Client: The target is a bacterial DUF3168 domain-containing protein.

Target sequence: MAALTQALYDRLAGDTELRTMLGTYKGQPAIFTAPPPGDAGEAAYPMIVTLGAVSDTPDDTKTSRGREVQRDITCYTLADGSMSQVEAIAERVRQLLHRQPLAVDGYHVWLAEVNGPILAETDDTVYGLTLTVRLRMEEV

Starting minibinder: SAEERAALKARMLGELKRIHRRMPKIYAIVARGEGVSPEERERLIARLDEMRDEYLALQAEYERRNA

The two are predicted to dock like this:
């Protein structure tokens, strides 16, 4: 759902505090709604990746009254010996979204809950923390 | 058909999850460049761009069928 992806991007990219914690790609904060381009490089760390459709459940398509949608938001930093940086980024993302209003074009969002962070599946070269955003919304 | 749409959704979600799991390691290697020849670095960048292209194609098809 493109409107939700855009809303999540806008909420995160519009936060000045979060932007100071993130790397950049082509003059924009390193917040990606698709896998980052191969030329992103080290300057794009720390980064946030939020991929659409990754956690959609089969049962949310059965109701005509609304939708329950889940999105994962993963924060990555290059491993430097401490998880404090990736933890700070994840906490700011949680503050921006957990039980906060979210403007999604074409929908009324009446609940946004953030669960996590939990460790992302990575190796020793990257620290990763994943948040899961659970949204309940209705088409308008 | 509904059966065809469900099969496409399952394939797309499986592919997206695989991409998501593999991405951080490859990007870290490319970003740091340590212990990687120029030729190997170029191959990894091409692999990342292929993964990105695959994701974008699957996402577009998913959104088109489930809009």
């Amino acid at each position: 759902m493109a409107a939700l992806t855009q809303a999540l991007y806008d909420r995160l990219a519009g936060d000045t505090e979060l932007r100071t914690m993130l790397g950049t790609y082509k003059g924009q904060p390193a917040i990606f709604t698709a896998p980052p381009p191969g030329d992103a490089g080290e300057a794009a760390y720390p980064m946030i990746v939020t991929l659409g459709a990754v956690s959609d459940t089969p049962d949310d398509t059965k109701t005509s009254r609304g939708r329950e949608v889940q999105r994962d938001i993963t924060c990555y930093t290059l491993a430097d010996g401490s998880m404090s940086q990736v933890e700070a980024i994840a906490e700011r993302v949680r503050q921006l979204l957990h039980r906060q209003p979210l403007a999604v074009d074409g929908y009324h969002v009446w609940l946004a809950e953030v669960n996590g962070p939990i460790l992302a599946e990575t190796d020793d070269t990257v620290y990763g923390l994943t948040l899961t955003v659970r949204l309940r919304m209705e088409e308008v | 058909s509904a059966e065809e749409r469900a099969a496409l959704k399952a394939r797309m979600l499986g592919e997206l999850k695989r991409i998501h799991r593999r991405m951080p390691k490859i990007y870290a290697i490319v970003a740091r460049g340590e212990g990687v020849s120029p030729e190997e670095r170029e191959r990894l960048i091409a692999r990342l761009d292929e993964m990105r292209d695959e994701y974008l194609a699957l996402q577009a098809e998913y959104e088109r069928r489930n809009a």

Consultant: Every structure and every change in binding discussed here is a computer prediction, with no measurement behind it.

Client: With the starting design as the reference, what does Y62I do?

Consultant: Y62, on the binder's second helix, only grazes target A53 and D56. Computed binding goes down with isoleucine. The new residue makes no lasting contact, and binder L13 loses target V54. The shorter side chain probably cannot reach the target, so even the tyrosine's light touch may help steady this end of the binder.

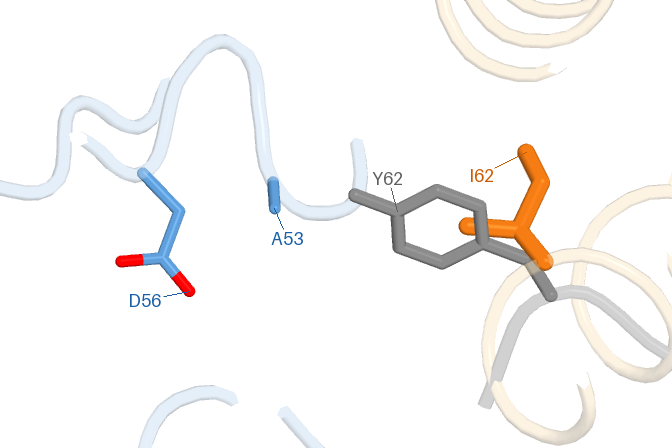
Y62I is shown near target A53 and D56, with the old side chain gray, the new one orange and target residues blue. Each close-up shows one of several predicted models, with close polar atoms joined by dashes; only those that persist from model to model count as bonds in the text.

Client: What about L13W, on the first helix?

Consultant: Binder L13 rests against target A53 and V54. This substitution lowers computed binding. Tryptophan keeps only V54, while binder L16 shifts from target A53 to L51, and binder H20 and A31 lose target L51 and Y45, respectively. Changes spread this far suggest that the large ring nudges the whole helix.

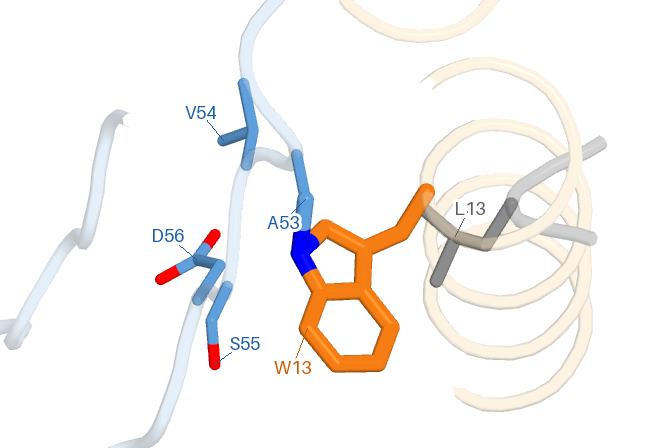
L13W is shown beside target A53, V54, S55 and D56.

Client: How does L56F compare?

Consultant: L56, on the binder's second helix, just brushes target A34. Computed binding stays about the same, so the reference is kept. Phenylalanine lies against target A34 and P35, and binder R52 gains contact with target P36, including a hydrogen bond to its backbone. However, binder L16 loses target A53, and binder R21 loses its salt bridge to target E121. The gains and losses may cancel.

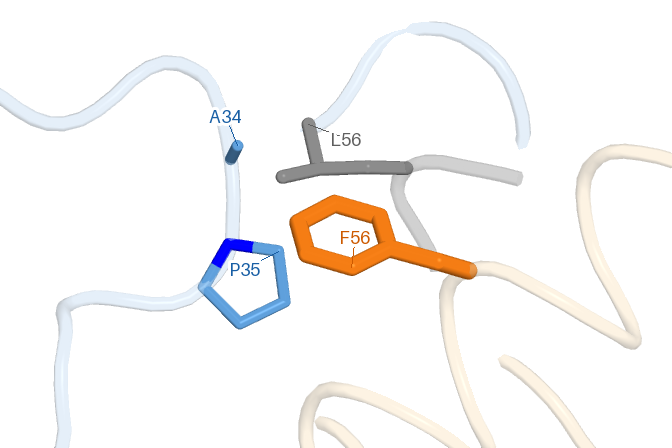
L56F is shown with target A34 and P35.

Client: And the same substitution at another position, L48F?

Consultant: Binder L48, also on the second helix, touches target G38. Here computed binding goes down. The ring reaches target P37 as well as G38, but the first helix rearranges its contacts. Binder L16, P24 and Y27 gain target L51, V126 and M47, respectively, while binder L16, H20 and M23 lose target A53, L51 and P35. The extra bulk may seat the binder less well despite the added local contact.

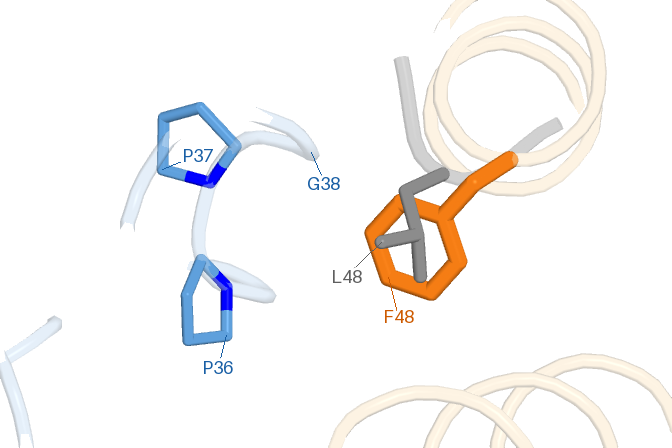
L48F is shown next to target P36, P37 and G38.

Client: What happens with R52E?

Consultant: From the binder's second helix, R52 lies along target P35 and P37 and hydrogen bonds to the P35 backbone. Computed binding drops sharply. The variant cannot be placed reliably on the target, so its contacts are unknown. Glutamate is shorter, negatively charged and unable to donate a hydrogen bond to a backbone carbonyl, which plausibly accounts for the loss.

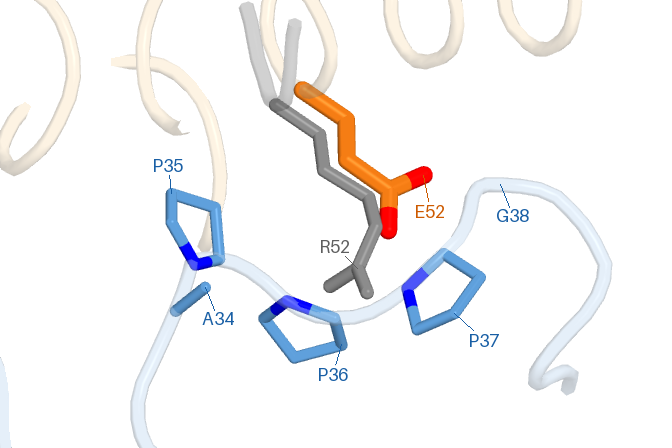
R52E is overlaid on the reference pose, with target A34 through G38.

Client: Back on the first helix, what does L16Y do?

Consultant: Binder L16 sits against target A53. With tyrosine, computed binding falls. The ring touches target L51 and V54 instead. Farther along, binder A31 loses target Y45, and binder R32 loses its hydrogen bond to the backbone of target A79. Making room for the ring may loosen the other end of the helix.

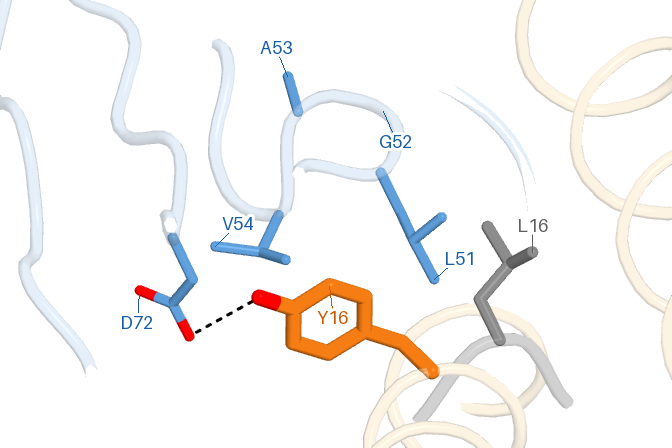
L16Y is shown among target L51, G52, A53, V54 and D72.

Client: How does R32W fare?

Consultant: Binder R32, late in the first helix, donates that hydrogen bond to target A79. Computed binding goes down, and the variant's position is too uncertain to read contacts from. The bulky, rigid indole may fit this site poorly, though that is only a guess.

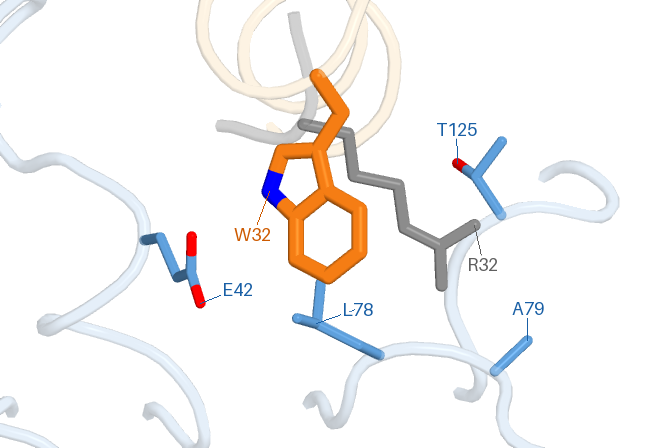
R32W is shown with target E42, L78, A79 and T125.

Client: What about L48S?

Consultant: This replaces the binder leucine that meets target G38. The result is lower computed binding, with no dependable model of the complex. Glycine has no side chain and leaves its backbone open for a neighbor to cover. Taken with L48F, this suggests that leucine covers it well, whereas serine is too small or polar and phenylalanine too bulky.

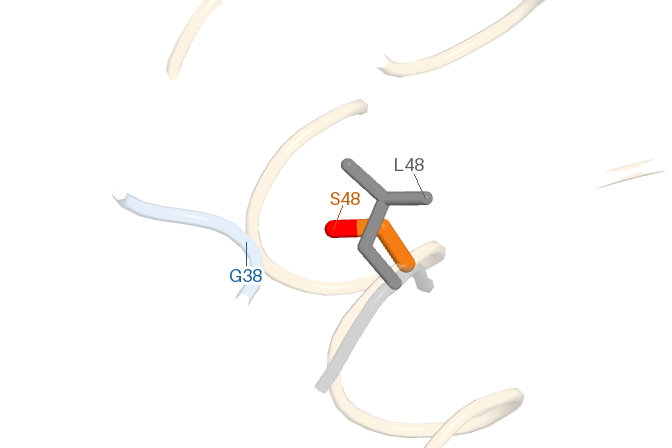
L48S is shown beside target G38.

Client: And R52I?

Consultant: The reference is still the starting design, with binder R52 touching target P35 and P37 and bonding to the P35 backbone. Computed binding goes down by a large margin, and no trustworthy placement emerges. Since isoleucine is neutral, the negative charge in R52E is unlikely to be the whole explanation. Both substitutions remove the arginine's reach and its hydrogen bond donors.

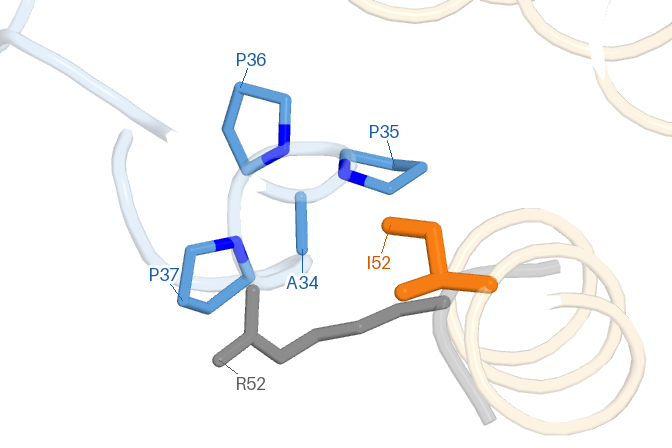
R52I is overlaid on the reference pose, with target A34 through P37.

Client: What does P24M do?

Consultant: P24 lies within the binder's first helix and touches target Y76. Computed binding goes up greatly, and this variant becomes the reference. Methionine keeps Y76 and extends to target P36 and M47. Binder H20 gains target P35, and binder K25 moves from target D123 to a salt bridge with E121. Binder Y27 and R32 give up their hydrogen bonds to the backbones of target P36 and A79.

The flexible, nonpolar side chain probably fills a hydrophobic patch that proline cannot span. Proline also lacks the backbone NH that a regular helix needs, so removing it may relieve strain. This substitution cannot separate the two effects.

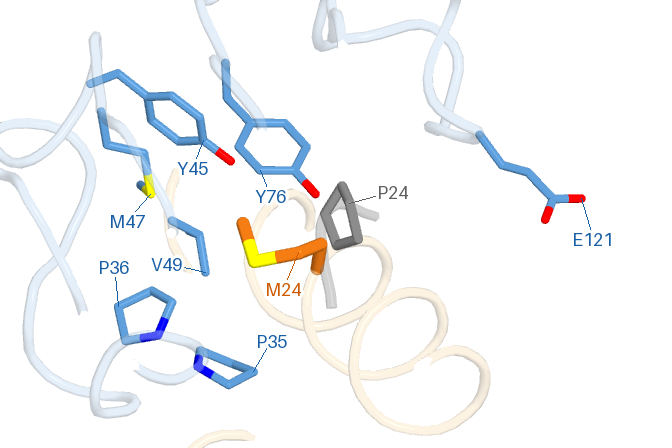
P24M is shown among target P35, P36, Y45, M47, V49, Y76 and E121.

Client: With M24 carried forward, what about R32Y?

Consultant: In this reference, binder R32 forms a salt bridge with target E42, touches L78 and T125, and hydrogen bonds to the T125 backbone. Computed binding is essentially unchanged, and arginine stays. Tyrosine touches the same target residues without either polar bond, so its packing may compensate. It seems easier to accommodate than tryptophan, although those variants come from different references.

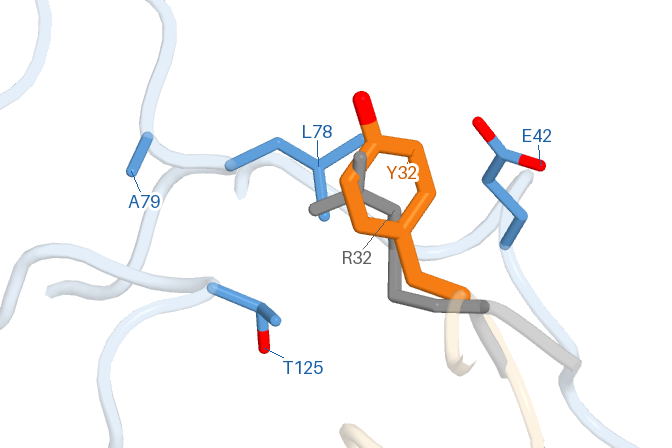
R32Y is shown near target E42, L78, A79 and T125.

Client: How does Y55W compare?

Consultant: Y55, on the binder's second helix, covers target A34, P35 and L51. Computed binding holds roughly level, so the reference stands. Tryptophan covers the same residues, suggesting that either aromatic ring suits this nonpolar surface. Binder H20 loses a hydrogen bond to target Y76, and binder K25 loses target E121, with no evident net cost.

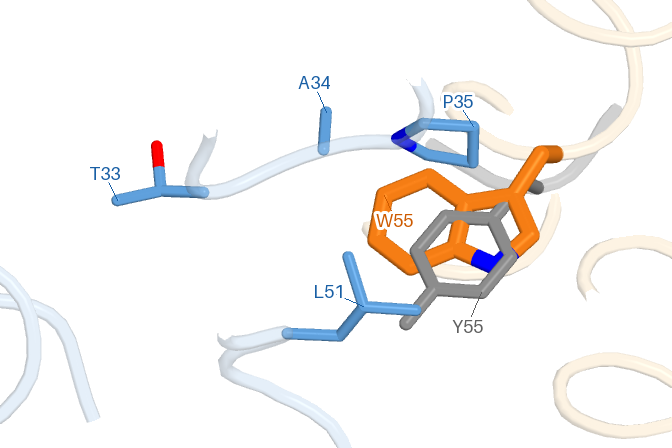
Y55W is shown with target T33, A34, P35 and L51.

Client: What happens with R52K?

Consultant: Binder R52 here bonds to the backbone of target P35 and leans on P37. Lysine brings computed binding down. It only skims target P35, P36 and P37, and the hydrogen bond is gone. New contacts from binder L13, K17 and M24 to target A53, L51 and V49, respectively, do not make up for it. Positive charge alone seems insufficient, and arginine's flat guanidinium group probably matters.

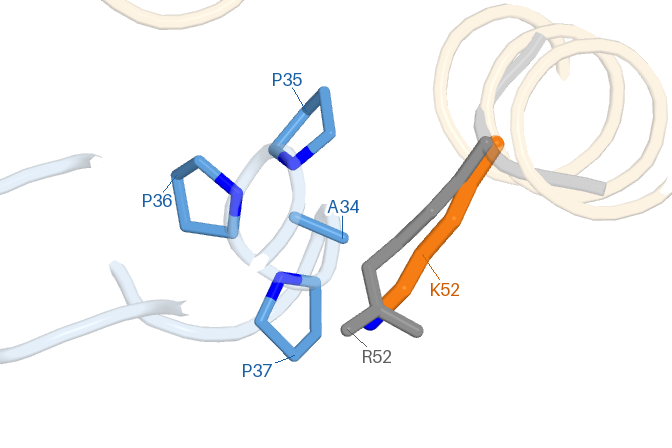
R52K is shown beside target A34, P35, P36 and P37.

Client: And R52M?

Consultant: The same binder arginine is replaced, with its hydrogen bond to target P35 and its contact with P37. Computed binding declines. Methionine touches P35 but cannot donate the bond. Binder K17 and M24 gain target L51 and P35, while binder H20 and Y27 lose target L51 and G41, and binder D49 loses its hydrogen bond to the backbone of target G38. A long nonpolar chain apparently does only part of the arginine's job.

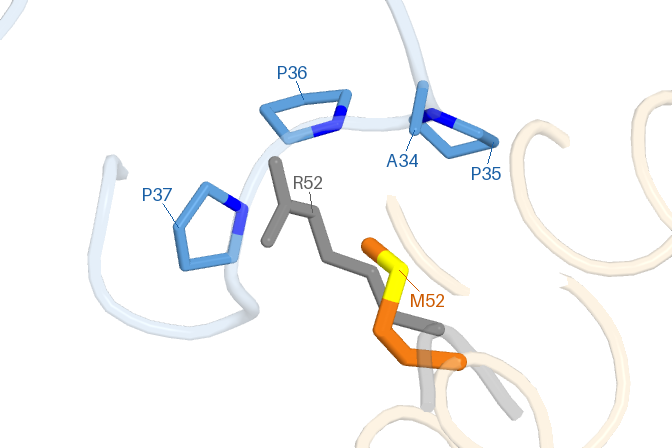
R52M is shown with target A34 through P37.

Client: What does I45G do?

Consultant: I45, on the binder's second helix, rests on target G38. Computed binding goes down. Glycine holds no stable contact, and binder K25 loses its contact and salt bridge with target E121. Removing the side chain likely uncovers the target backbone, and glycine's flexibility may also weaken the helix.

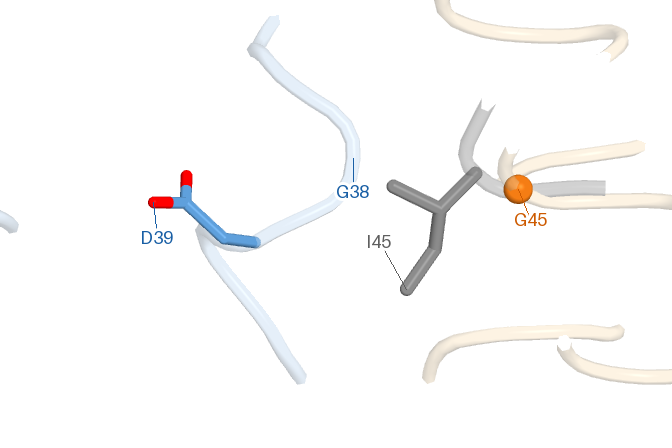
I45G is shown near target G38 and D39.

Client: How about H20Q?

Consultant: H20, on the binder's first helix, touches target P35 and L51 and hydrogen bonds to Y76. With glutamine, computed binding goes up, making this variant the reference. Q20 keeps P35 and the Y76 bond but touches target V49 in place of L51. Binder K17 picks up L51, and binder M24 trades target P36 for P35 while gaining a backbone hydrogen bond with target Y45. Target E121 loses its salbridge to binder R21 and its packing with binder K25.

Glutamine's flexible side chain may preserve the polar bond while letting the helix settle better against the nonpolar surface around it.

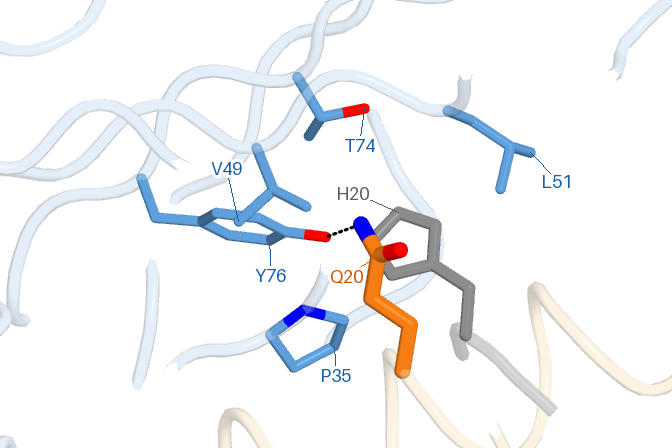
H20Q is shown among target P35, V49, L51, T74 and Y76.

Client: With Q20 and M24 both in place, what does R52S do?

Consultant: Binder R52 now lies against target P36 and P37, still bonded to the P35 backbone. Computed binding falls, so arginine is retained. Serine makes only glancing contact with P35 and P36. Binder K25 gains a salt bridge to target D123, binder Y27 a hydrogen bond to the target P37 backbone, and binder A28 a contact with target T125. Meanwhile, binder Y27 and R32 lose target P35 and L78, and binder R41 loses its salt bridge to target E42. Serine can donate a hydrogen bond, but it is probably too short to deliver one here.

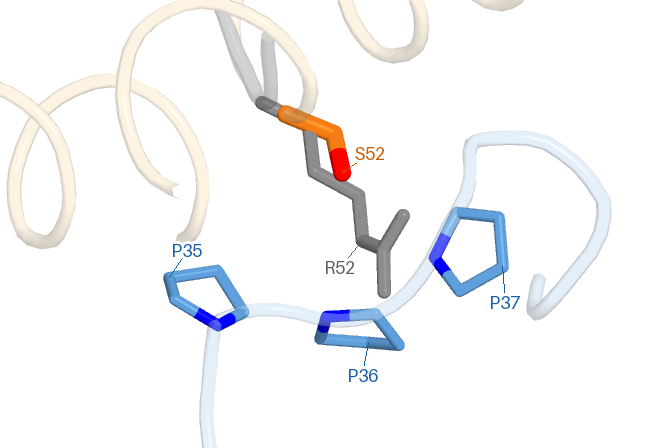
R52S is shown beside target P35, P36 and P37.

Client: Which design comes out best overall?

Consultant: It is the starting design with H20Q+P24M. Its computed binding is far above that of the start, and its interface is predicted with confidence.

Final sequence: SAEERAALKARMLGELKRIQRRMMKIYAIVARGEGVSPEERERLIARLDEMRDEYLALQAEYERRNA

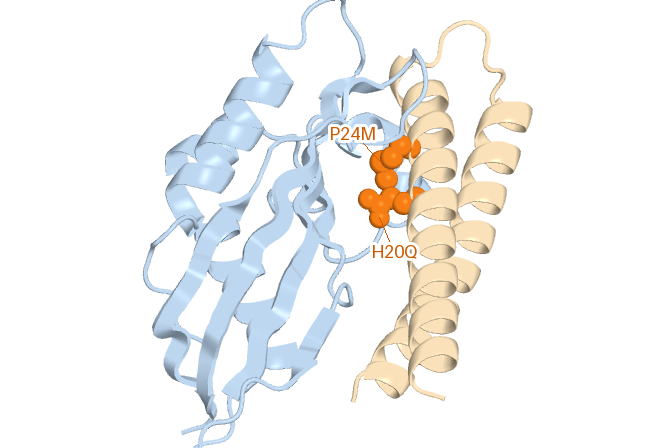
The whole final complex is shown with the target pale blue, the binder pale orange and the side chains of H20Q+P24M as orange spheres.

Client: So what does this target want from a binder?

Consultant: On the binder's first helix, the predictions favor flexible side chains fitted to the patch around target P35, M47, V49 and Y76. Nonpolar methionine in place of proline at position 24 gives the largest gain, and glutamine at 20 adds to it while keeping a hydrogen bond to Y76. Binder Y27 also contacts this region, although no variant tests it.

On the second helix, they favor arginine at 52, which can lie along the target's run of prolines and bond to its backbone. Glutamate, isoleucine, lysine, methionine and serine all lower computed binding there. They also favor the medium-sized aliphatic binder residues I45 and L48 over target G38, and binder Y62 near target A53 and V54. There is some freedom at binder positions 32, 55 and 56, which accept tyrosine, tryptophan and phenylalanine, respectively, without clear benefit.

The predictions argue against large aromatic rings in place of binder leucines 13, 16 and 48, against tryptophan at 32, and against shrinking the side chains at 45, 48 or 62. A bigger side chain can add contacts nearby while costing others elsewhere, so its modelled fit needs judging across the whole interface.